# Substitutions in a minibinder against an HD domain-containing protein

The target is an HD domain-containing protein from Thermodesulfobacteriota: MQHPGKPINNIKIKPVKLLQEYYLPYTKAYQILSTHSLAVATKALAIAKRLQQRSELEYNCVDIEFTYQAALLHDIGIFTTYAPELGCFGTQPYLRHGISGYEILLSEGLPRHANVCKTHIGVGLKAKDIIEQQLPLPPQDFIPQSIEEKIITYADLFFSKSPGNLEQEKSADSVRRSVVNYGIENGATFDQWHNIFAQP

The starting binder is: MSEFMEGLLELVKLIAKDEGVTIVEVKEVIKLEEIKDPEEPREVWEFILEDDDGEEWSLIMEFYVKGPNSLPIIRIEISK

Computed backbone of the complex, before any changes:
Amino acid sequence: MQHPGKPINNIKIKPVKLLQEYYLPYTKAYQILSTHSLAVATKALAIAKRLQQRSELEYNCVDIEFTYQAALLHDIGIFTTYAPELGCFGTQPYLRHGISGYEILLSEGLPRHANVCKTHIGVGLKAKDIIEQQLPLPPQDFIPQSIEEKIITYADLFFSKSPGNLEQEKSADSVRRSVVNYGIENGATFDQWHNIFAQP
Amino acid sequence: MSEFMEGLLELVKLIAKDEGVTIVEVKEVIKLEEIKDPEEPREVWEFILEDDDGEEWSLIMEFYVKGPNSLPIIRIEISK
Repeated sequence: MQHPGKPINNIKIKPVKLLQEYYLPYTKAYQILSTHSLAVATKALAIAKRLQQRSELEYNCVDIEFTYQAALLHDIGIFTTYAPELGCFGTQPYLRHGISGYEILLSEGLPRHANVCKTHIGVGLKAKDIIEQQLPLPPQDFIPQSIEEKIITYADLFFSKSPGNLEQEKSADSVRRSVVNYGIENGATFDQWHNIFAQP
Repeated sequence: MSEFMEGLLELVKLIAKDEGVTIVEVKEVIKLEEIKDPEEPREVWEFILEDDDGEEWSLIMEFYVKGPNSLPIIRIEISK
């Protein structure tokens, strides 16, 4: 894949300024996006800071700076979708915002951040579930792999973009019920992440 | 300190780092202004930061504070 115009090794990341290249401040879409992404980033950073203190190498090597950047950018593709309640009047189904964000961040020279965008839906999406539920997505796996991808995906579950609830962190029980509605196996994945990420 | 505040303070340090300032301590968090506009309610907050040379910085963050369509980060400024 060719990355036009931005050499990988020279890119400086200012996530808020990058969001504002795609969204006008003072629009409904930016208000919702930035509020949601700030909440997710704040929770993800708190988790990442706690993991840095763990003895397990797989957790204590968490990349704080990347987590911050990717959490703020994870929903950058929302404007490409049709979601008028979010102020978004694009042509894509809402569920494609992860893939759209992936494409945007690849074009910006940010393949690592792009991967967060495409894997952050639910607890990740399996090809079989996309086919069985007839989701408007390519029939492939979109599963978070790195610790940072999992932290951001987990934190995202706690915050809705729905009007009236943007700043309200959901309870773990509410999140669990929600993920199970889309597949029983998602409950087990959530429990695994919750046992790791909710520890003090 | 709440999980929210822990994460917010870390976020502020990272924003400062993006501007070339390495922060070792957030010394104060001050609500400078609350604008109770029914259409565009906003808050302006100041974070007083100390860098790794002991110099003090001010980071100003302005954001929309109210749902149902809650907060954008409208403006971020950092200065001595």

All structures and effects on binding described here are computed predictions, not measurements.

What happens with valine in place of the binder's Ile74 and tyrosine in place of Ile76, fourth-strand residues that rest on the target's Tyr26 and Val16, respectively? The mutant ranks far higher and becomes the baseline for further substitutions. Val74 keeps its contact and adds a backbone hydrogen bond to the target's Gln20, while Tyr76 covers the target's Lys17 as well as Val16. A better-seated strand or the broad aromatic ring could be responsible, but neither substitution can be credited alone.

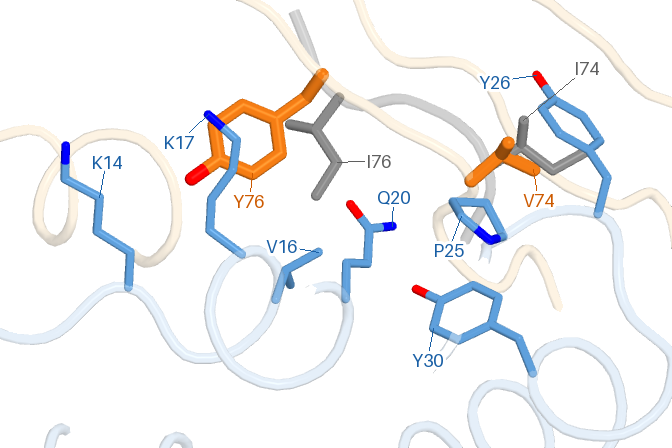
Valine in place of Ile74 and tyrosine in place of Ile76, with old side chains gray, new ones orange, and target residues, including Val16, Lys17, Gln20 and Tyr26, blue. Throughout, dashed lines are the polar contacts of just the one model drawn; the discussion ignores those that don't recur across predictions.

How does phenylalanine fare in place of Ile73, which touches the target's Val16 and makes a backbone hydrogen bond to its Tyr30? It is predicted to destabilize the complex, so isoleucine stays. The ring reaches the target's Val16, Ser34 and Leu38, and the backbone hydrogen bond moves to Ser34. The extra bulk probably nudges the strand out of position.

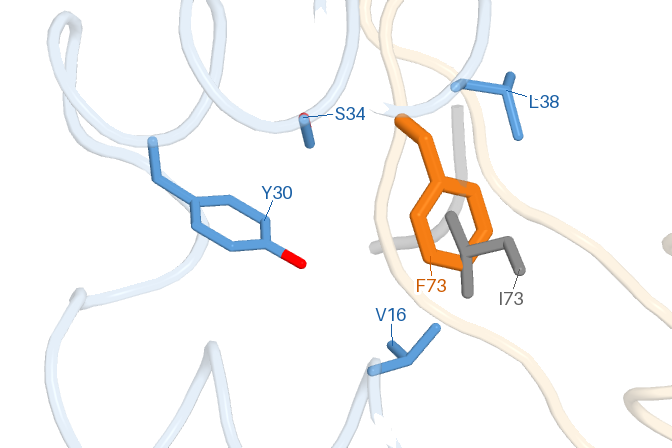
Phenylalanine in place of Ile73, beside the target's Val16, Tyr30, Ser34 and Leu38.

In the binder's first helix, Asp18 lies against the target's Lys14, Pro15 and Tyr68 and hydrogen-bonds to that tyrosine. What does threonine do in its place? The mutant ranks far lower and is dropped. No reliable bound arrangement emerges. Threonine may be unable to reproduce the carboxylate's hydrogen bond, and it offers no negative charge to the nearby lysine.

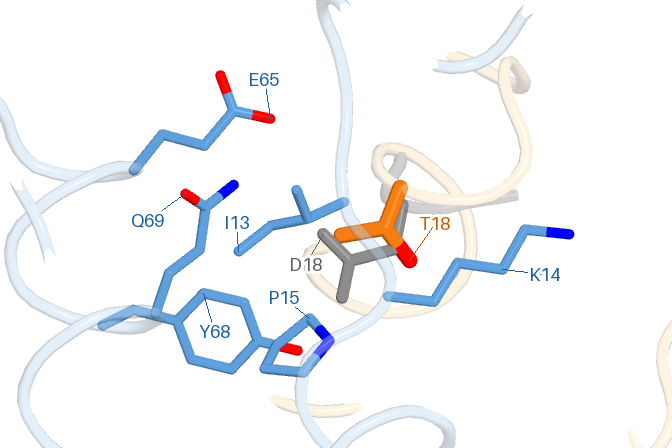
Threonine in place of Asp18, overlaid on the baseline's pose near the target's Lys14, Pro15 and Tyr68.

What about leucine in place of Lys66, a third-strand residue that touches the target's Gln31? This is predicted to be tolerated, with about the same rank, and the baseline keeps lysine. Leucine meets the target's Gln31 and Thr35, which suggests that this contact does not depend on a positive charge.

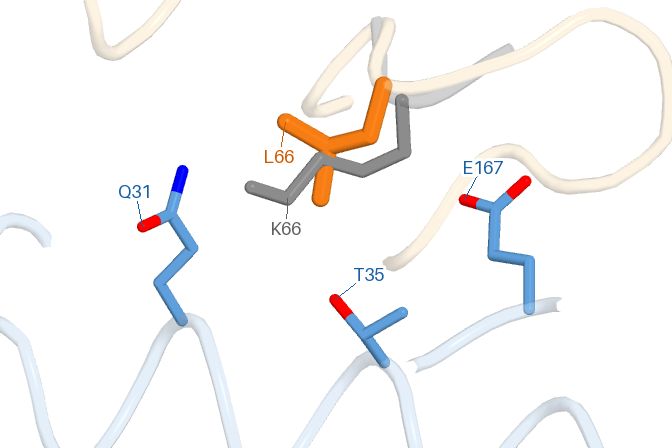
Leucine in place of Lys66, with the target's Gln31, Thr35 and Glu167.

Leu14 extends from the binder's helix onto the target's Leu45 and Tyr68. What follows with glycine in its place? The substitution is predicted to be severely damaging and is not kept. The binder can no longer be placed with confidence. Glycine removes the hydrophobic side chain and tends to loosen helices, and either effect could contribute.

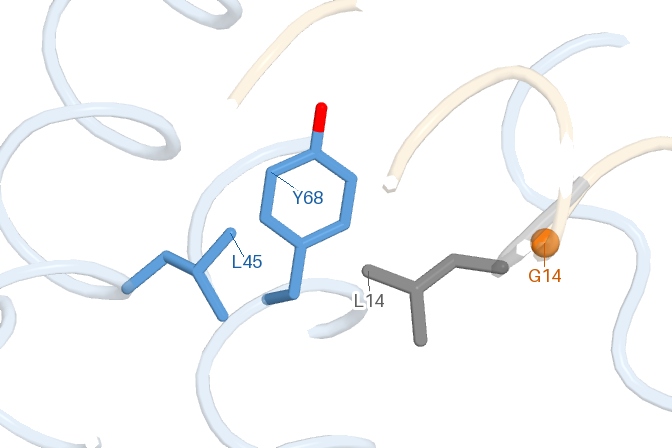
Glycine in place of Leu14, opposite the target's Leu45 and Tyr68.

How does the interface respond to isoleucine in place of Leu11, which sits a helical turn earlier against the target's Leu38 and Tyr68? The modelled interface improves, and Ile11 joins the baseline. It retains both contacts and adds the target's Leu45. Because the two side chains are the same size, the gain probably comes from a shape that better fits this hydrophobic patch.

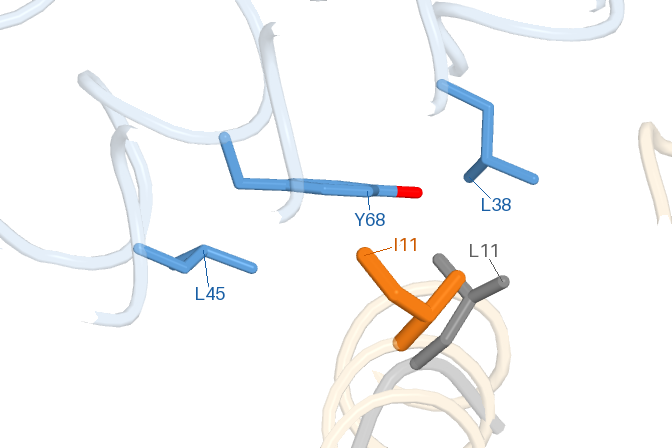
Isoleucine in place of Leu11, among the target's Leu38, Leu45 and Tyr68.

What comes of valine in place of Ile15, a helix residue that only grazes the target's Tyr68? The rank is essentially unchanged, and Ile15 remains. Valine brushes the same tyrosine just as lightly, so a slightly smaller hydrophobic side chain appears to serve equally well.

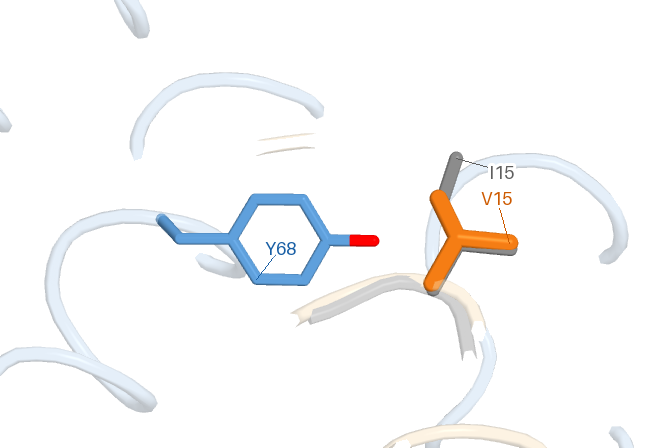
Valine in place of Ile15, near the target's Tyr68.

Arg42, on the binder's second strand, leans on the target's Tyr26. How does aspartate do in its place? This mutant ranks lower and is set aside. Asp42 has no lasting contact with the target, and the binder's Tyr64 loses its hydrogen bond to the backbone of the target's Tyr26. Arginine can lie along an aromatic ring, whereas aspartate is probably too short to reach it.

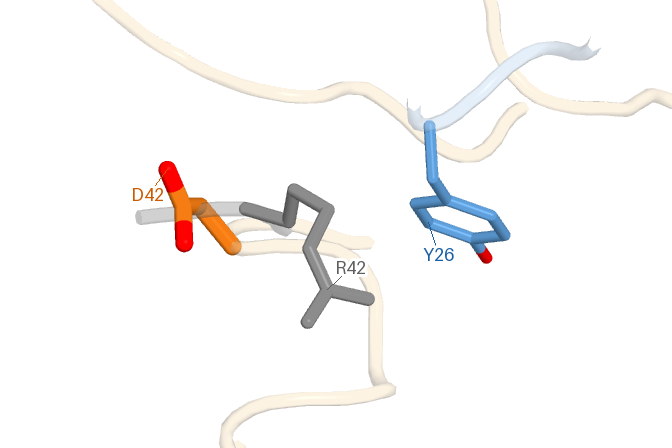
Aspartate in place of Arg42, with the target's Tyr26.

What is the effect of leucine in place of Glu19, a helix residue that forms salt bridges with the target's Lys14 and Lys17? The modelled interface deteriorates sharply, so glutamate is retained. Leucine makes only a glancing contact with the target's Lys14, and both salt bridges disappear. The likely cost is the lost charge pairing, which a hydrocarbon side chain cannot supply.

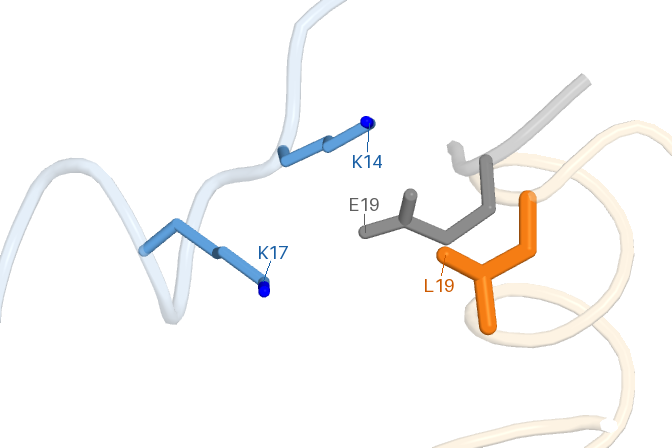
Leucine in place of Glu19, near the target's Lys14 and Lys17.

The binder's Tyr64 hydrogen-bonds to the backbone of the target's Tyr26 and touches its Tyr30 and Gln31, while the binder's Tyr76 covers the target's Val16 and Lys17. What happens with phenylalanine in place of Tyr64 and isoleucine in place of Tyr76? The pair is predicted to destabilize the complex greatly, and both tyrosines stay. Phe64, lacking the hydroxyl, loses the hydrogen bond and settles against the target's Pro25, Tyr26 and Gln31. Ile76 reaches only the target's Val16. The binder's Glu62 and Arg75 also lose their hydrogen bonds to the target's Tyr26. Both the disrupted bonding and the reduced coverage may matter, but their shares cannot be separated.

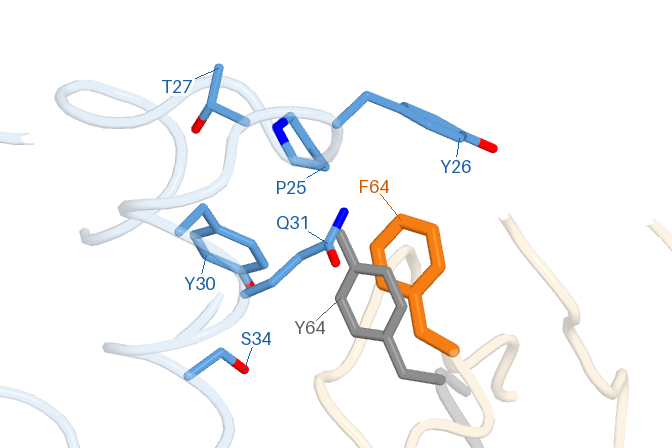
Phenylalanine in place of Tyr64, with the target's Pro25, Tyr26, Tyr30 and Gln31.

What does isoleucine do in place of Leu71, a fourth-strand residue in faint contact with the target's Leu38? The mutant ranks lower, leaving the baseline as it is. Isoleucine touches that leucine just as faintly, while the binder's Ser70 moves from the target's Glu167 to its Thr35. These contacts do not clearly explain the result.

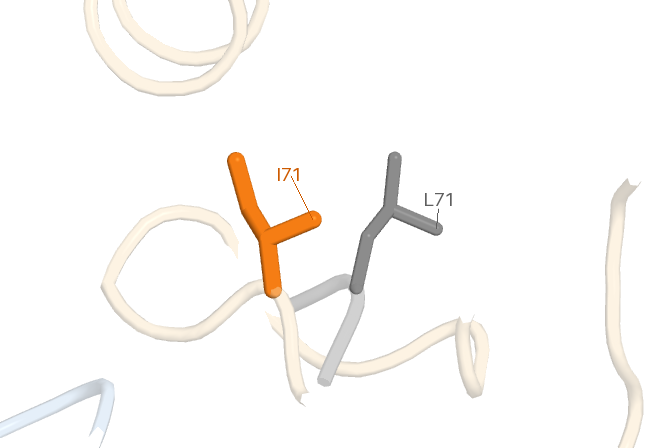
Isoleucine in place of Leu71, with no target residue near enough to be drawn.

And glutamate in place of Ile15, the helix residue that skims the target's Tyr68? This substitution is predicted to be highly damaging and is discarded. Glu15 presses against the tyrosine, but the whole binder shifts, and the binder's Lys17 loses its salt bridge to the target's Glu65. Since valine is tolerated here, the trouble is probably a charge at the edge of a hydrophobic patch.

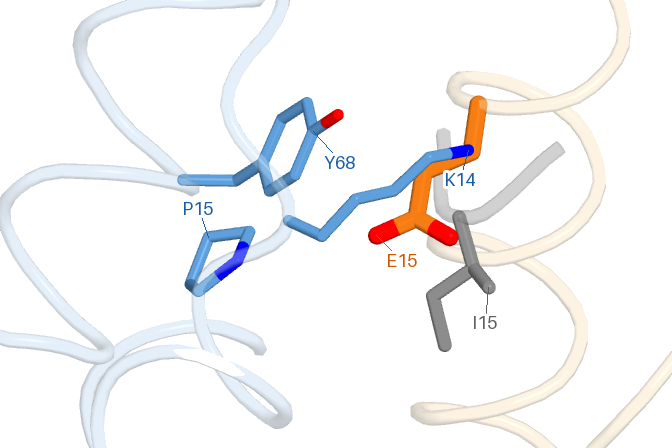
Glutamate in place of Ile15, near the target's Lys14, Pro15 and Tyr68.

Ile11 in the binder nestles among the target's Leu38, Leu45 and Tyr68. How does proline fare in its place? It ranks far lower, and isoleucine is kept. The prediction settles on no trustworthy complex. Proline lacks the backbone amide hydrogen that helical bonding requires, so it probably distorts the helix where it meets the target.

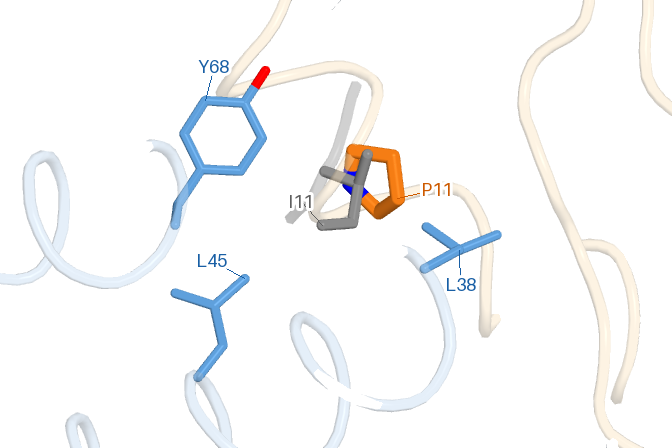
Proline in place of Ile11, overlaid on the baseline's pose with the target's Leu38, Leu45 and Tyr68.

What about valine in place of Leu14, the binder's contact with the target's Leu45 and Tyr68? Valine is predicted to destabilize the complex strongly and is not carried forward. As with glycine, the binder's position becomes uncertain. Hydrophobic character alone seems insufficient: the site probably needs leucine's reach, and perhaps its greater preference for a helix.

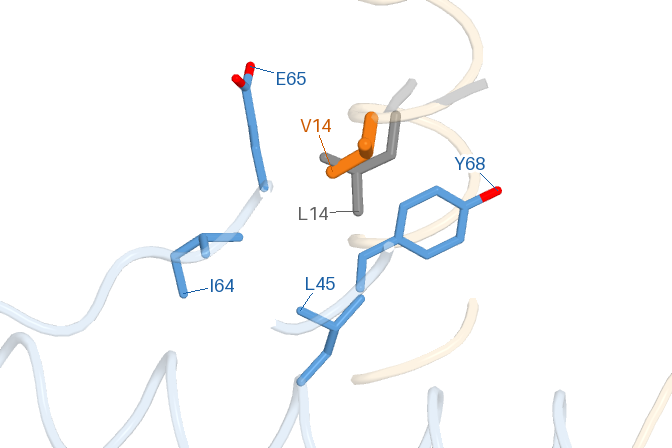
Valine in place of Leu14, facing the target's Leu45, Ile64, Glu65 and Tyr68.

The binder's Lys17 forms a salt bridge with the target's Glu65, and the binder's Arg75 hydrogen-bonds to the target's Tyr26. What follows from arginine in place of Lys17 together with glutamate in place of Arg75? The modelled interface deteriorates, and neither is adopted. Arg17 only brushes the target's Lys12 and Glu65. Glu75 pairs with the target's Lys17, which gives up its salt bridge to the binder's Glu19. The new pairing may not repay the bonds lost, although the two substitutions cannot be judged separately.

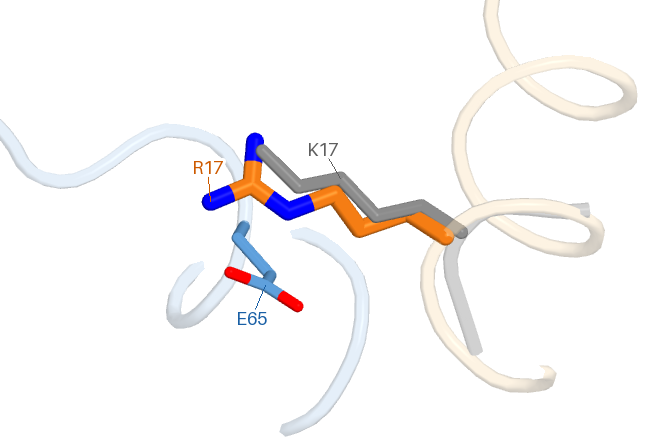
Arginine in place of the binder's Lys17, beside the target's Glu65.

How does glycine do in place of Pro72, a fourth-strand residue resting on the target's Ser34 and Thr35? It is predicted to be advantageous and enters the baseline. Gly72 only lightly touches the target's Ser34, Thr35 and Leu38, while farther away the binder's Glu3 gains a salt bridge with the target's Arg50. The local contacts do not account for the gain, though a more flexible backbone may let the binder settle more comfortably.

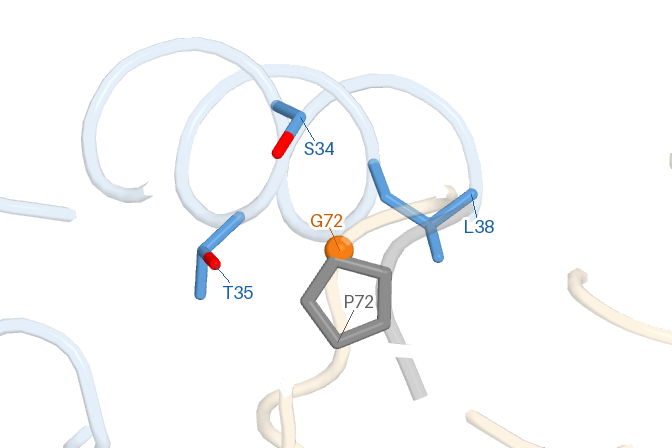
Glycine in place of Pro72, with the target's Ser34, Thr35 and Leu38.

The best design of the series carries Ile11, Gly72, Val74 and Tyr76 and ranks far higher than the starting binder. Its sequence is: MSEFMEGLLEIVKLIAKDEGVTIVEVKEVIKLEEIKDPEEPREVWEFILEDDDGEEWSLIMEFYVKGPNSLGIVRYEISK

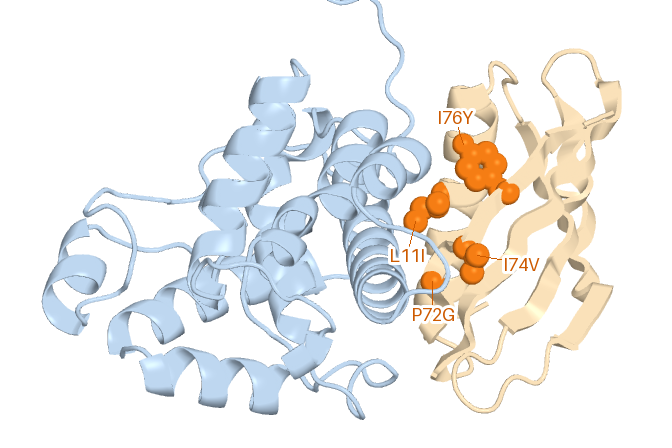
The whole final complex, with the target pale blue, the binder pale orange, and side chains that differ from the start as orange spheres.

The predictions favor a binder whose helix lays well-fitted hydrophobic side chains on the target's Leu38, Leu45 and Tyr68. That means isoleucine at binder position 11, leucine at 14, and isoleucine or valine at 15. Beside this patch they favor acidic residues, with Asp18 hydrogen-bonding to the target's Tyr68 and Glu19 pairing with the target's Lys14.

On the binder's strands, they favor glycine over proline at 72, leucine at 71, isoleucine at 73, and the long side chain of Arg42 against the target's Tyr26. Val74 and Tyr76 are favored as a pair. The support for the binder's Tyr64, Lys17 and Arg75 likewise comes only from double substitutions, while position 66 accepts either lysine or leucine.

The predictions argue against proline at 11, a shortened side chain at 14, a negative charge at 15, loss of the acid at 18 or 19, and a bulky ring at 73. Touching more of the target is not enough in itself, since the favored side chains appear to be those that fit while leaving the surrounding hydrogen bonds largely intact.